Q: What are the target and the starting binder?

A: The target is a NIPSNAP domain-containing protein from Aeoliella mucimassa: MGVESGEGYLSAFLLLRVHHDEPCFASIDSQLLLAFAGMPKLQLPKQPSGVLELRTYHSHSESKARRKIEMFNDGEITVFQKSGFDTVLFGESLYGPGLPHLTYLLAADDMESNKANWNTFINHPEWKAMKDLPKYADTVTNIEKVYLAPTAFSEV

The binder is a 91-residue minibinder: MKELYAWFSVKNAEEIEEAFSKIKEIVKEFFEDDDDDDDDEEEELEEMEEMLDEMQKELLKLLKRLEEKDKEEDEDKYEYHLAFAIKRESR

Predicted starting complex, target first:
């Protein structure tokens, strides 16, 4: 009983990162993310990307986290898209240490394009109009960034 | 150190189970790329597969609780992303 000939949820990709830690053995971690309402389904870049940027935002409280997610849904995702990024996924973590936090993944052709996209984003009039709204103040306490390259197993 | 990250969009228990089946294949290929028949690697693969089985059991329990809470809405409105981070020391 195929709901969707095996493509419906297989929007998976693998990214390889080198030289991060030096543990003596292998490990695996998992997270379950609730997708943002503003982009509930994972989207593959329309053309092969050369770099992906994984970002995790932490908040002091559930209410602050909700405000930041609201910010994404009410315009920030669109500003990313207008700034040249391919927006791949957005979600808030449902379990694990360090909650509350959210995670999102952006794609660009290469590091130069990624850098140019960020410059466009931070200078974008729509971003400037929303970034200092009082309701979004102090919604993020820590930002983690990881840059990834697609592997042979990746769909992106 | 090599790090692999994988994401799957999942809506229900069946898709979670399929995602875990896929990640197990990926982990095997990740270890196979070393071309090393070291006993330690075989033990690591078995240990990782056991951890994945436990994770799958816990995630299926969580999904059941989430579905019980949202039963009144009874829509395919929610989408989840299941994320894995796989880390392995390169020799």
């Amino acid at each position: 009983m195929g709901v969707e000939s095996g493509e419906g949820y297989l929007s998976a990709f693998l990214l390889l990162r080198v030289h991060h830690d030096e543990p003596c053995f292998a490990s695996i971690d998992s997270q379950l993310l609730l997708a943002f309402a503003g982009m509930p389904k994972l989207q593959l870049p329309k053309q092969p990307s050369g770099v992906l940027e994984l970002r995790t935002y932490h908040s002091h409280s559930e209410s602050k986290a909700r405000r930041k997610i609201e910010m994404f849904n009410d315009g920030e995702i669109t500003v990313f898209q207008k700034s040249g990024f391919d927006t791949v996924l957005f979600g808030e973590s449902l379990y694990g240490p360090g909650l509350p936090h959210l995670t999102y993944l952006l794609a660009a052709d290469d590091m130069e394009s990624n850098k140019a996209n960020w410059n466009t984003f931070i200078n974008h009039p729509e971003w400037k109009a929303m970034k200092d709204l009082p309701k979004y103040a102090d919604t993020v306490t820590n930002i983690e960034k990881v840059y990834l390259a697609p592997t042979a197993f990746s769909e992106v | 150190m090599k790090e692999l990250y994988a994401w799957f969009s999942v809506k229900n228990a069946e898709e979670i189970e399929e995602a875990f089946s896929k990640i197990k294949e990926i982990v095997k290929e990740f270890f196979e790329d070393d071309d090393d028949d070291d006993d330690d690697e075989e033990e690591e693969l078995e240990e990782m597969e056991e951890m994945l089985d436990e994770m799958q059991k816990e995630l299926l329990k969580l999904l059941k609780r989430l579905e019980e809470k949202d039963k009144e809405e009874d829509e395919d409105k929610y989408e989840y992303h299941l994320a894995f981070a796989i880390k392995r020391e390169s020799r």

Q: Where do they meet?

A: The binder's first strand pairs with target Leu15 and Arg17, and its second runs along target Ser27 to Ala35. Two binder helices add side-chain contacts. The site is rich in hydrophobic residues, including Ile28, Leu32, Leu54, Leu148 and Phe153. Every structure and binding effect described here is computed, not measured.

Q: How does the candidate with binder swaps Ala19Ile and Met55Ser fare?

A: It scores about level with the start, which stays. In the first helix, Ile19 gains contact with target Leu10. In the second, the short Ser55 gives up methionine's contacts with target Ile28 and Asp29. Gain and loss may offset each other.

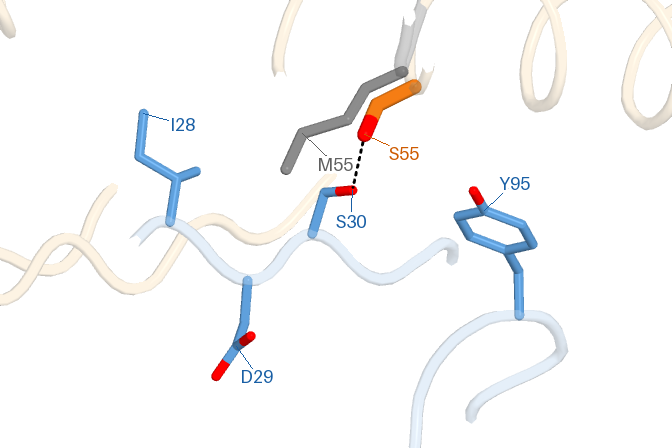
Met55Ser near target Ile28, Asp29 and Ser30, with the old side chain gray, the new one orange and target residues blue. The close-ups each come from a single predicted structure, whose polar contacts are dashed; a bond that most other predictions lack is treated as absent in the text.

Q: What about Glu15Tyr, Ile23Leu and Tyr80Phe?

A: Together they are predicted to be harmful. Tyr15 rests against target Tyr9, Leu23 loses a faint touch on target Ile28, and second-strand Phe80 keeps tyrosine's partners, target Leu32, Leu34 and Leu94. These contacts hardly explain the decline, though binder Met1 also loses a backbone hydrogen bond.

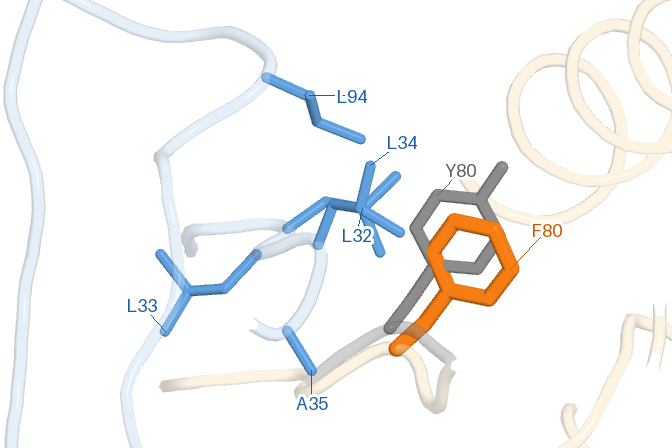
Tyr80Phe beside target Leu32, Leu34 and Leu94.

Q: And Glu3Gln, Ala19Ser and Glu79Met?

A: The trio is predicted to be harmless, with no real gain. In the first strand, neutral Gln3 loses the salt bridge and backbone bond to target Arg17. Ser19 stays clear of the target. Met79 keeps its backbone bond to target Ala35 and adds side-chain contact there, perhaps compensating.

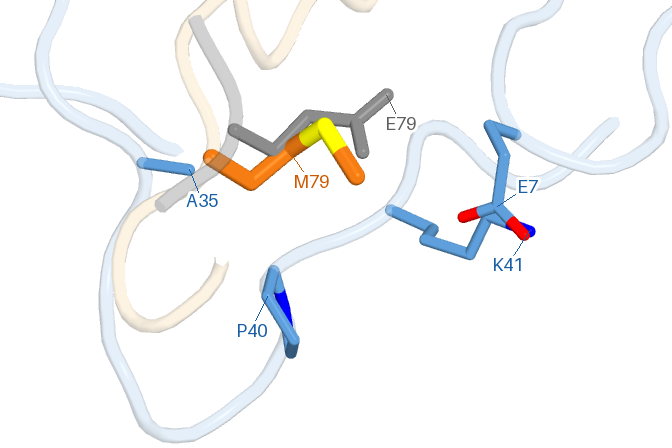
Glu79Met near target Ala35, Pro40 and Lys41.

Q: What happens with Tyr5Val and Glu89Tyr?

A: This candidate scores far below the start. First-strand Tyr5 originally lies against target Leu148, and loop residue Glu89 against target Pro23 and Cys24. Valine may be too short to replace the ring, but the variant has no reliable binding arrangement to inspect.

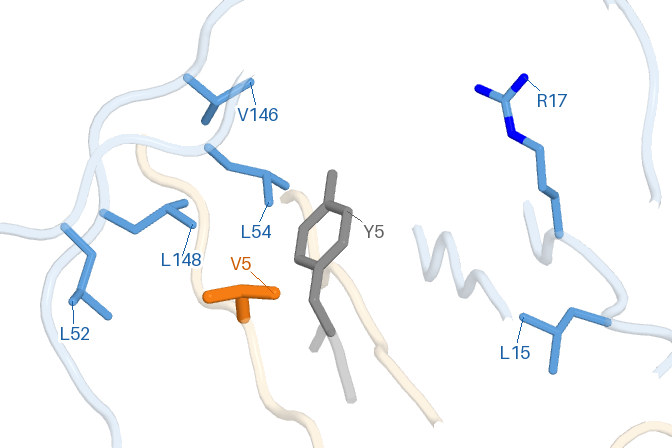
Tyr5Val near target Leu15, Leu54 and Leu148.

Q: How about Glu3Asn, Glu29Leu and Glu89Leu?

A: They are predicted to be very harmful. The three glutamates contact target Arg17, Phe153 and Pro23, respectively. With all three charges removed, the binder's placement becomes uncertain, and no single swap can be blamed.

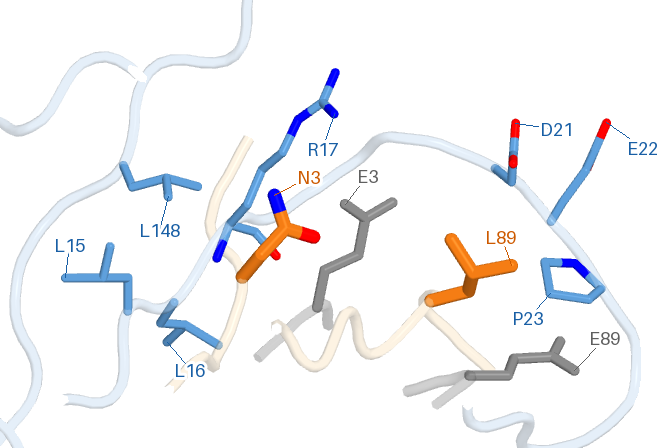
Glu3Asn and Glu89Leu, overlaid on the earlier pose, near target Arg17 and Pro23.

Q: What do Met1Ser and Ala85Lys do?

A: The pair scores above the start, and both carry forward in the best design so far. At the binder's tip, Ser1 trades methionine's contact with target Pro23 for an extra hydrogen bond to the target's His19 backbone. Second-strand Lys85 keeps the backbone bond to target Asp29; its charge might suit that acidic neighbor, though no salt bridge appears. Binder Trp7 and Ser9 also gain backbone bonds, extending the strand pairing.

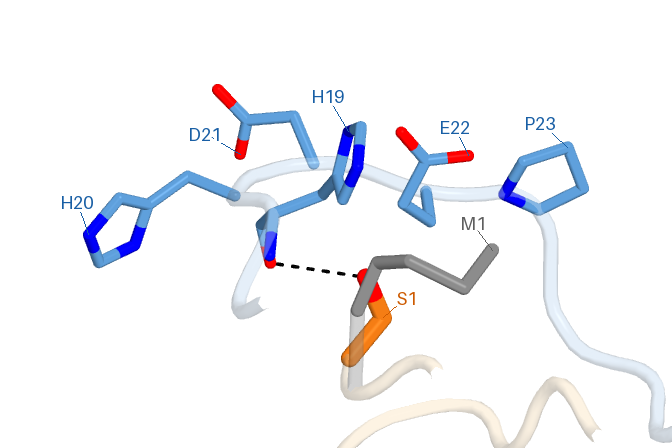
Ser1 replacing Met1 near target His19 and Pro23.

Q: From there, what about Ser9Ala and Lys85His?

A: These score below the best design so far. Ser9, in the loop after the first strand, hydrogen-bonds to the backbones of target Ser11 and Leu42. Alanine lacks the hydroxyl and holds neither as the binder shifts. His85 retains the bond to target Asp29, so the loop may be the likelier cause.

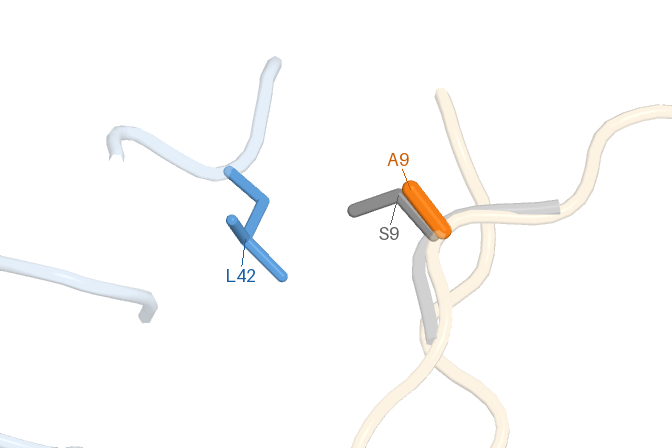
Ser9Ala near target Leu42, with the old binder overlaid on the new pose.

Q: And Tyr80Met with Phe84Tyr?

A: The prediction is that they are very harmful. Tyr80 covers target Leu32, Leu33, Leu34 and Leu94, whereas Met80 has no lasting contact. The binder repositions, and Tyr84 leaves target Ser30 for Ala149 and Thr151. A flexible chain may be a poor substitute for a broad ring on this leucine patch.

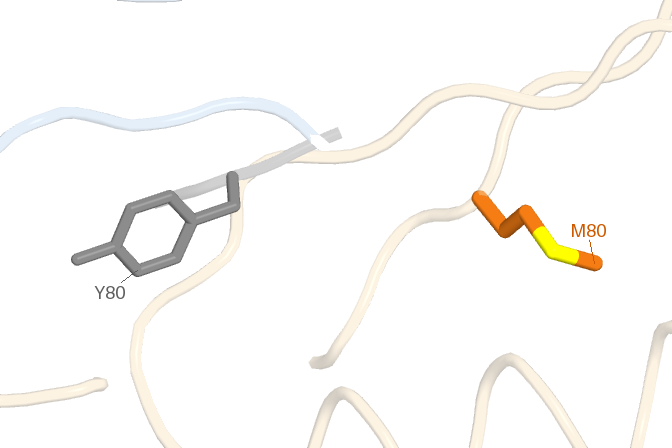
Tyr80Met, with the old binder overlaid on the new pose and no target residue near enough to draw.

Q: What comes of Glu29His and Arg88Lys?

A: They are predicted to be harmless, leaving the best design so far unchanged. His29, in the first helix, touches target Phe153 as glutamate does. Lys88 keeps arginine's positive charge and its glancing contact with target Phe25 and Ala26.

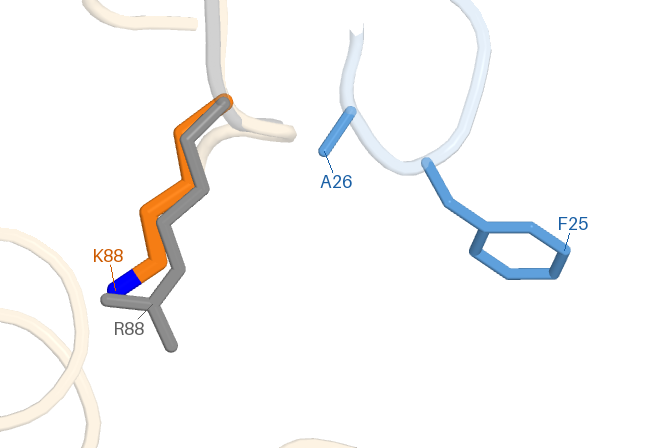
Arg88Lys beside target Phe25 and Ala26.

Q: How do Glu18Trp, Met55His and Leu66Phe compare?

A: They score about the same as the best design so far and are not kept. His55 adds hydrogen bonds to target Ser30 and the Ile28 backbone, Phe66 settles against target Leu94, and Trp18 only grazes the target. Meanwhile binder Glu3 loses its hold on target His19, which may cancel the gains.

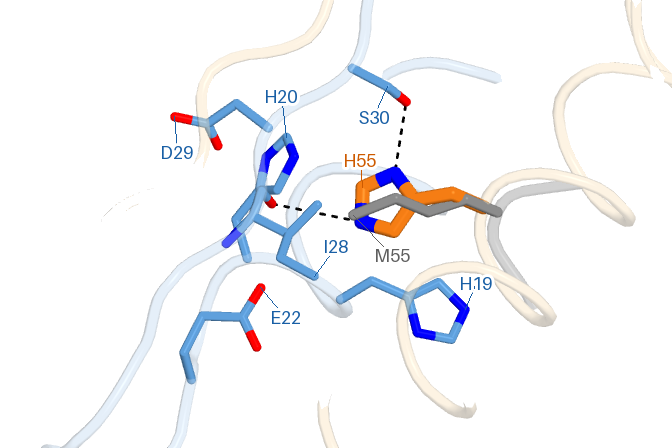
Met55His near target Ile28, Asp29 and Ser30, with the old binder overlaid on the new pose.

Q: What about Ser1Asp, Ser9Ile and Glu44Tyr?

A: This candidate scores far below the best design so far. Asp1 loses both hydrogen bonds to target His19, and Ile9 loses those to target Ser11 and Leu42. The binder shifts, with second-helix Tyr44 meeting target Cys24 and Phe25 instead of Ala26. Removing two small polar anchors plausibly outweighs that new contact.

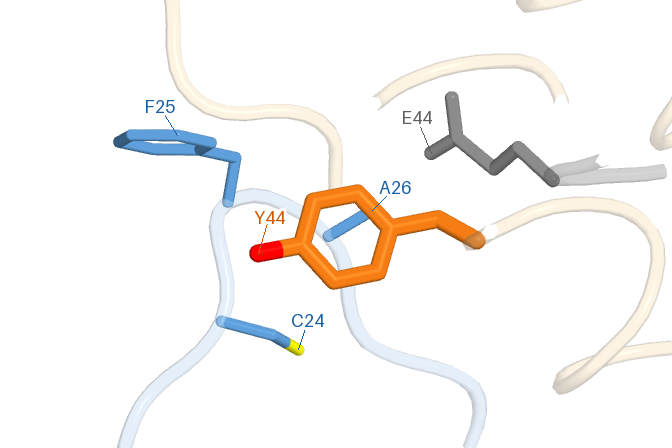
Glu44Tyr near target Cys24, Phe25 and Ala26.

Q: And Glu44Met, Leu59Phe and Tyr78Asn?

A: Predicted to be helpful, all three carry forward into a new best design so far. Along the second helix, Met44 adds target Phe25 to its Ala26 contact, while Phe59 reaches target Ser30 and Gln31 as well as Leu32 and Tyr95. Loop residue Asn78 still touches target Leu34. Broader nonpolar coverage may explain the gain, which comes despite a shift that separates binder Glu3 from target Arg17.

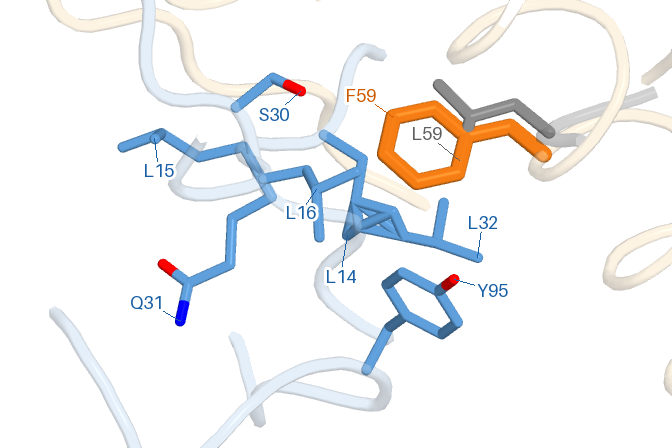
Leu59Phe beside target Ser30, Gln31, Leu32 and Tyr95.

Q: On that design, what do Phe30Met and Lys85Ala do?

A: They are predicted to be very harmful. First-helix Phe30 meets target Phe153, but Met30 does not. Ala85 keeps the backbone bond to target Asp29 while dropping the positive charge. The binder moves, and its Tyr5 and Trp7 lose target Leu54 and Leu148, respectively, suggesting a loosened hydrophobic center.

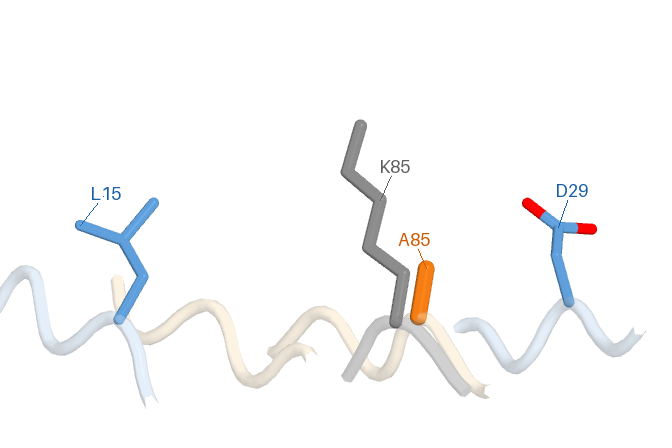
Lys85Ala near target Leu15 and Asp29.

Q: What about Tyr5Thr and Ala83Val?

A: The pair scores far below the best design so far. Thr5 still touches target Leu148 but no longer Leu54, and binder Trp7 loses both in the shifted complex. Second-strand Val83 preserves the backbone bond to target Gln31. As with Tyr5Val, a short side chain may leave this hydrophobic surface underfilled.

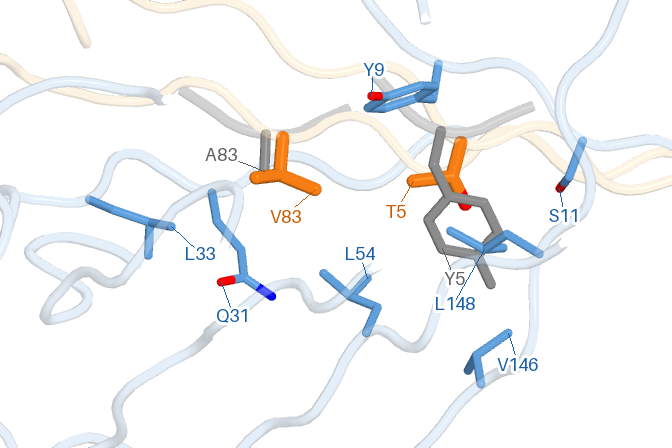
Ala83Val and Tyr5Thr near target Gln31, Leu54 and Leu148.

Q: And Ile26Val with Phe30Leu?

A: These are predicted to be harmless but bring no advance. Both first-helix positions let go of target Phe153 as the binder shifts, while binder Phe8 gains target Leu10. Losing Phe30's contact alone therefore seems insufficient to explain the result for Phe30Met with Lys85Ala.

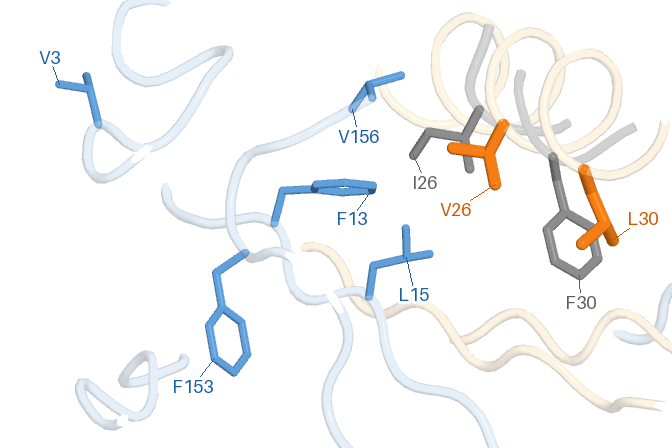
Ile26Val and Phe30Leu near target Phe13, Leu15 and Phe153.

Q: How do Leu4Thr and Ser9Tyr fare?

A: They score far below the best design so far. First-strand Thr4 loses leucine's contact with target Phe153. Tyr9 leans on target Pro40 and Lys41 instead of bonding to the Leu42 backbone, and the binder moves. Tyrosine's hydroxyl probably sits too far out to do serine's job.

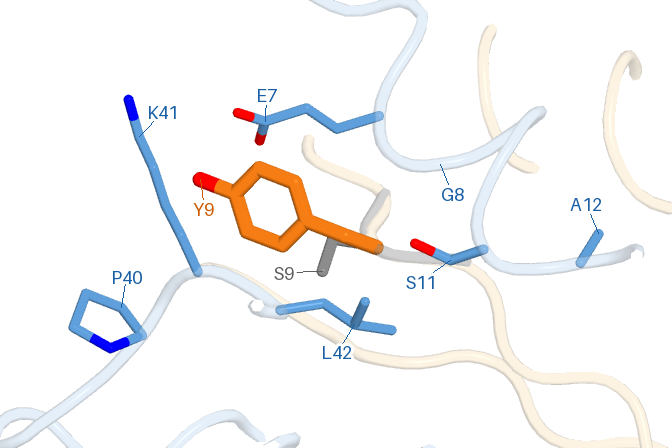
Ser9Tyr near target Pro40, Lys41 and Leu42.

Q: What happens with Lys11Leu and Glu29Tyr?

A: This combination is predicted to be very harmful. Leu11 removes a positive loop charge close to target Lys41, which should ease repulsion, yet it finds no partner. Tyr29 loses target Phe153, and the shifted binder's Ser9 loses its bond to target Leu42. Those losses may outweigh any electrostatic relief.

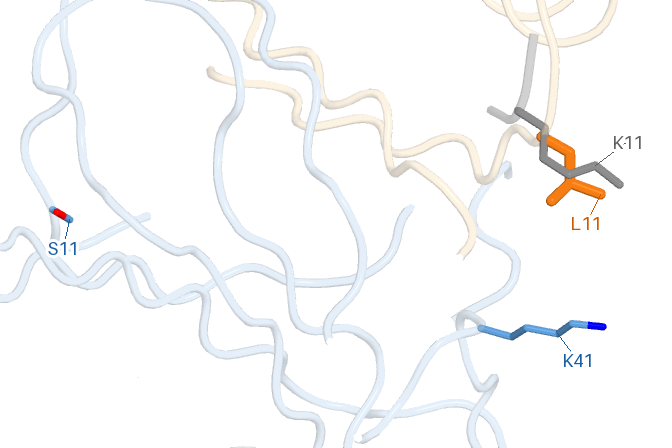
Lys11Leu near target Ser11 and Lys41.

Q: And Lys11Tyr with Ala83Phe?

A: It scores below the best design so far. Tyr11 only brushes target Tyr9 and Lys41, while Phe83 adds side-chain contact with target Gln31. Binder Glu3 regains its salt bridge to target Arg17, but Ser9 loses target Leu42 and Trp7 loses target Leu105. The extra bulk may push the binder into a poorer fit.

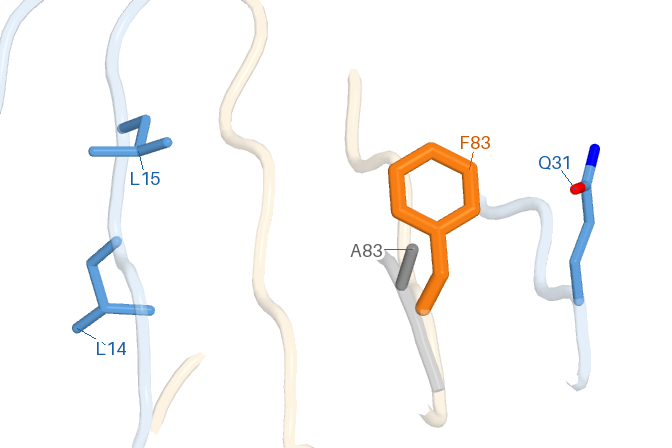
Ala83Phe near target Leu14, Leu15 and Gln31.

Q: Which design is best overall?

A: The one carrying Met1Ser, Glu44Met, Leu59Phe, Tyr78Asn and Ala85Lys. It scores far above the start, with a confidently predicted interface: SKELYAWFSVKNAEEIEEAFSKIKEIVKEFFEDDDDDDDDEEEMLEEMEEMLDEMQKEFLKLLKRLEEKDKEEDEDKNEYHLAFKIKRESR

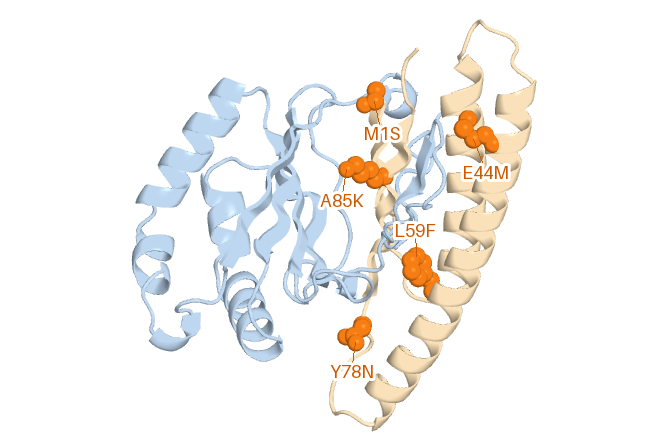
The final complex, with the target pale blue, the binder pale orange and changed side chains as orange spheres.

Q: What does this target want from a binder?

A: The predictions favor a strand that pairs with the target's Ser27 to Ala35 backbone through binder positions 79, 81, 83, 85 and 87, with small alanine at 83 and lysine at 85. They favor large aromatics over the target's leucines: binder Tyr5 and Trp7 on Leu54 and Leu148, and binder Tyr80 on Leu32, Leu34 and Leu94. Binder His81 also contacts target Leu33, Leu42 and Leu89. On the second helix, nonpolar Met44 and Phe59 suit target Phe25 and Leu32, while position 55 tolerates polar residues. Position 9 appears to need a small hydrogen-bond donor for the target's Leu42 backbone.

The predictions argue against shrinking binder Tyr5, replacing Ser9 or Tyr80, enlarging Ala83, or making Lys11 hydrophobic simply to remove its charge. Because every swap comes with others, these preferences remain inferences.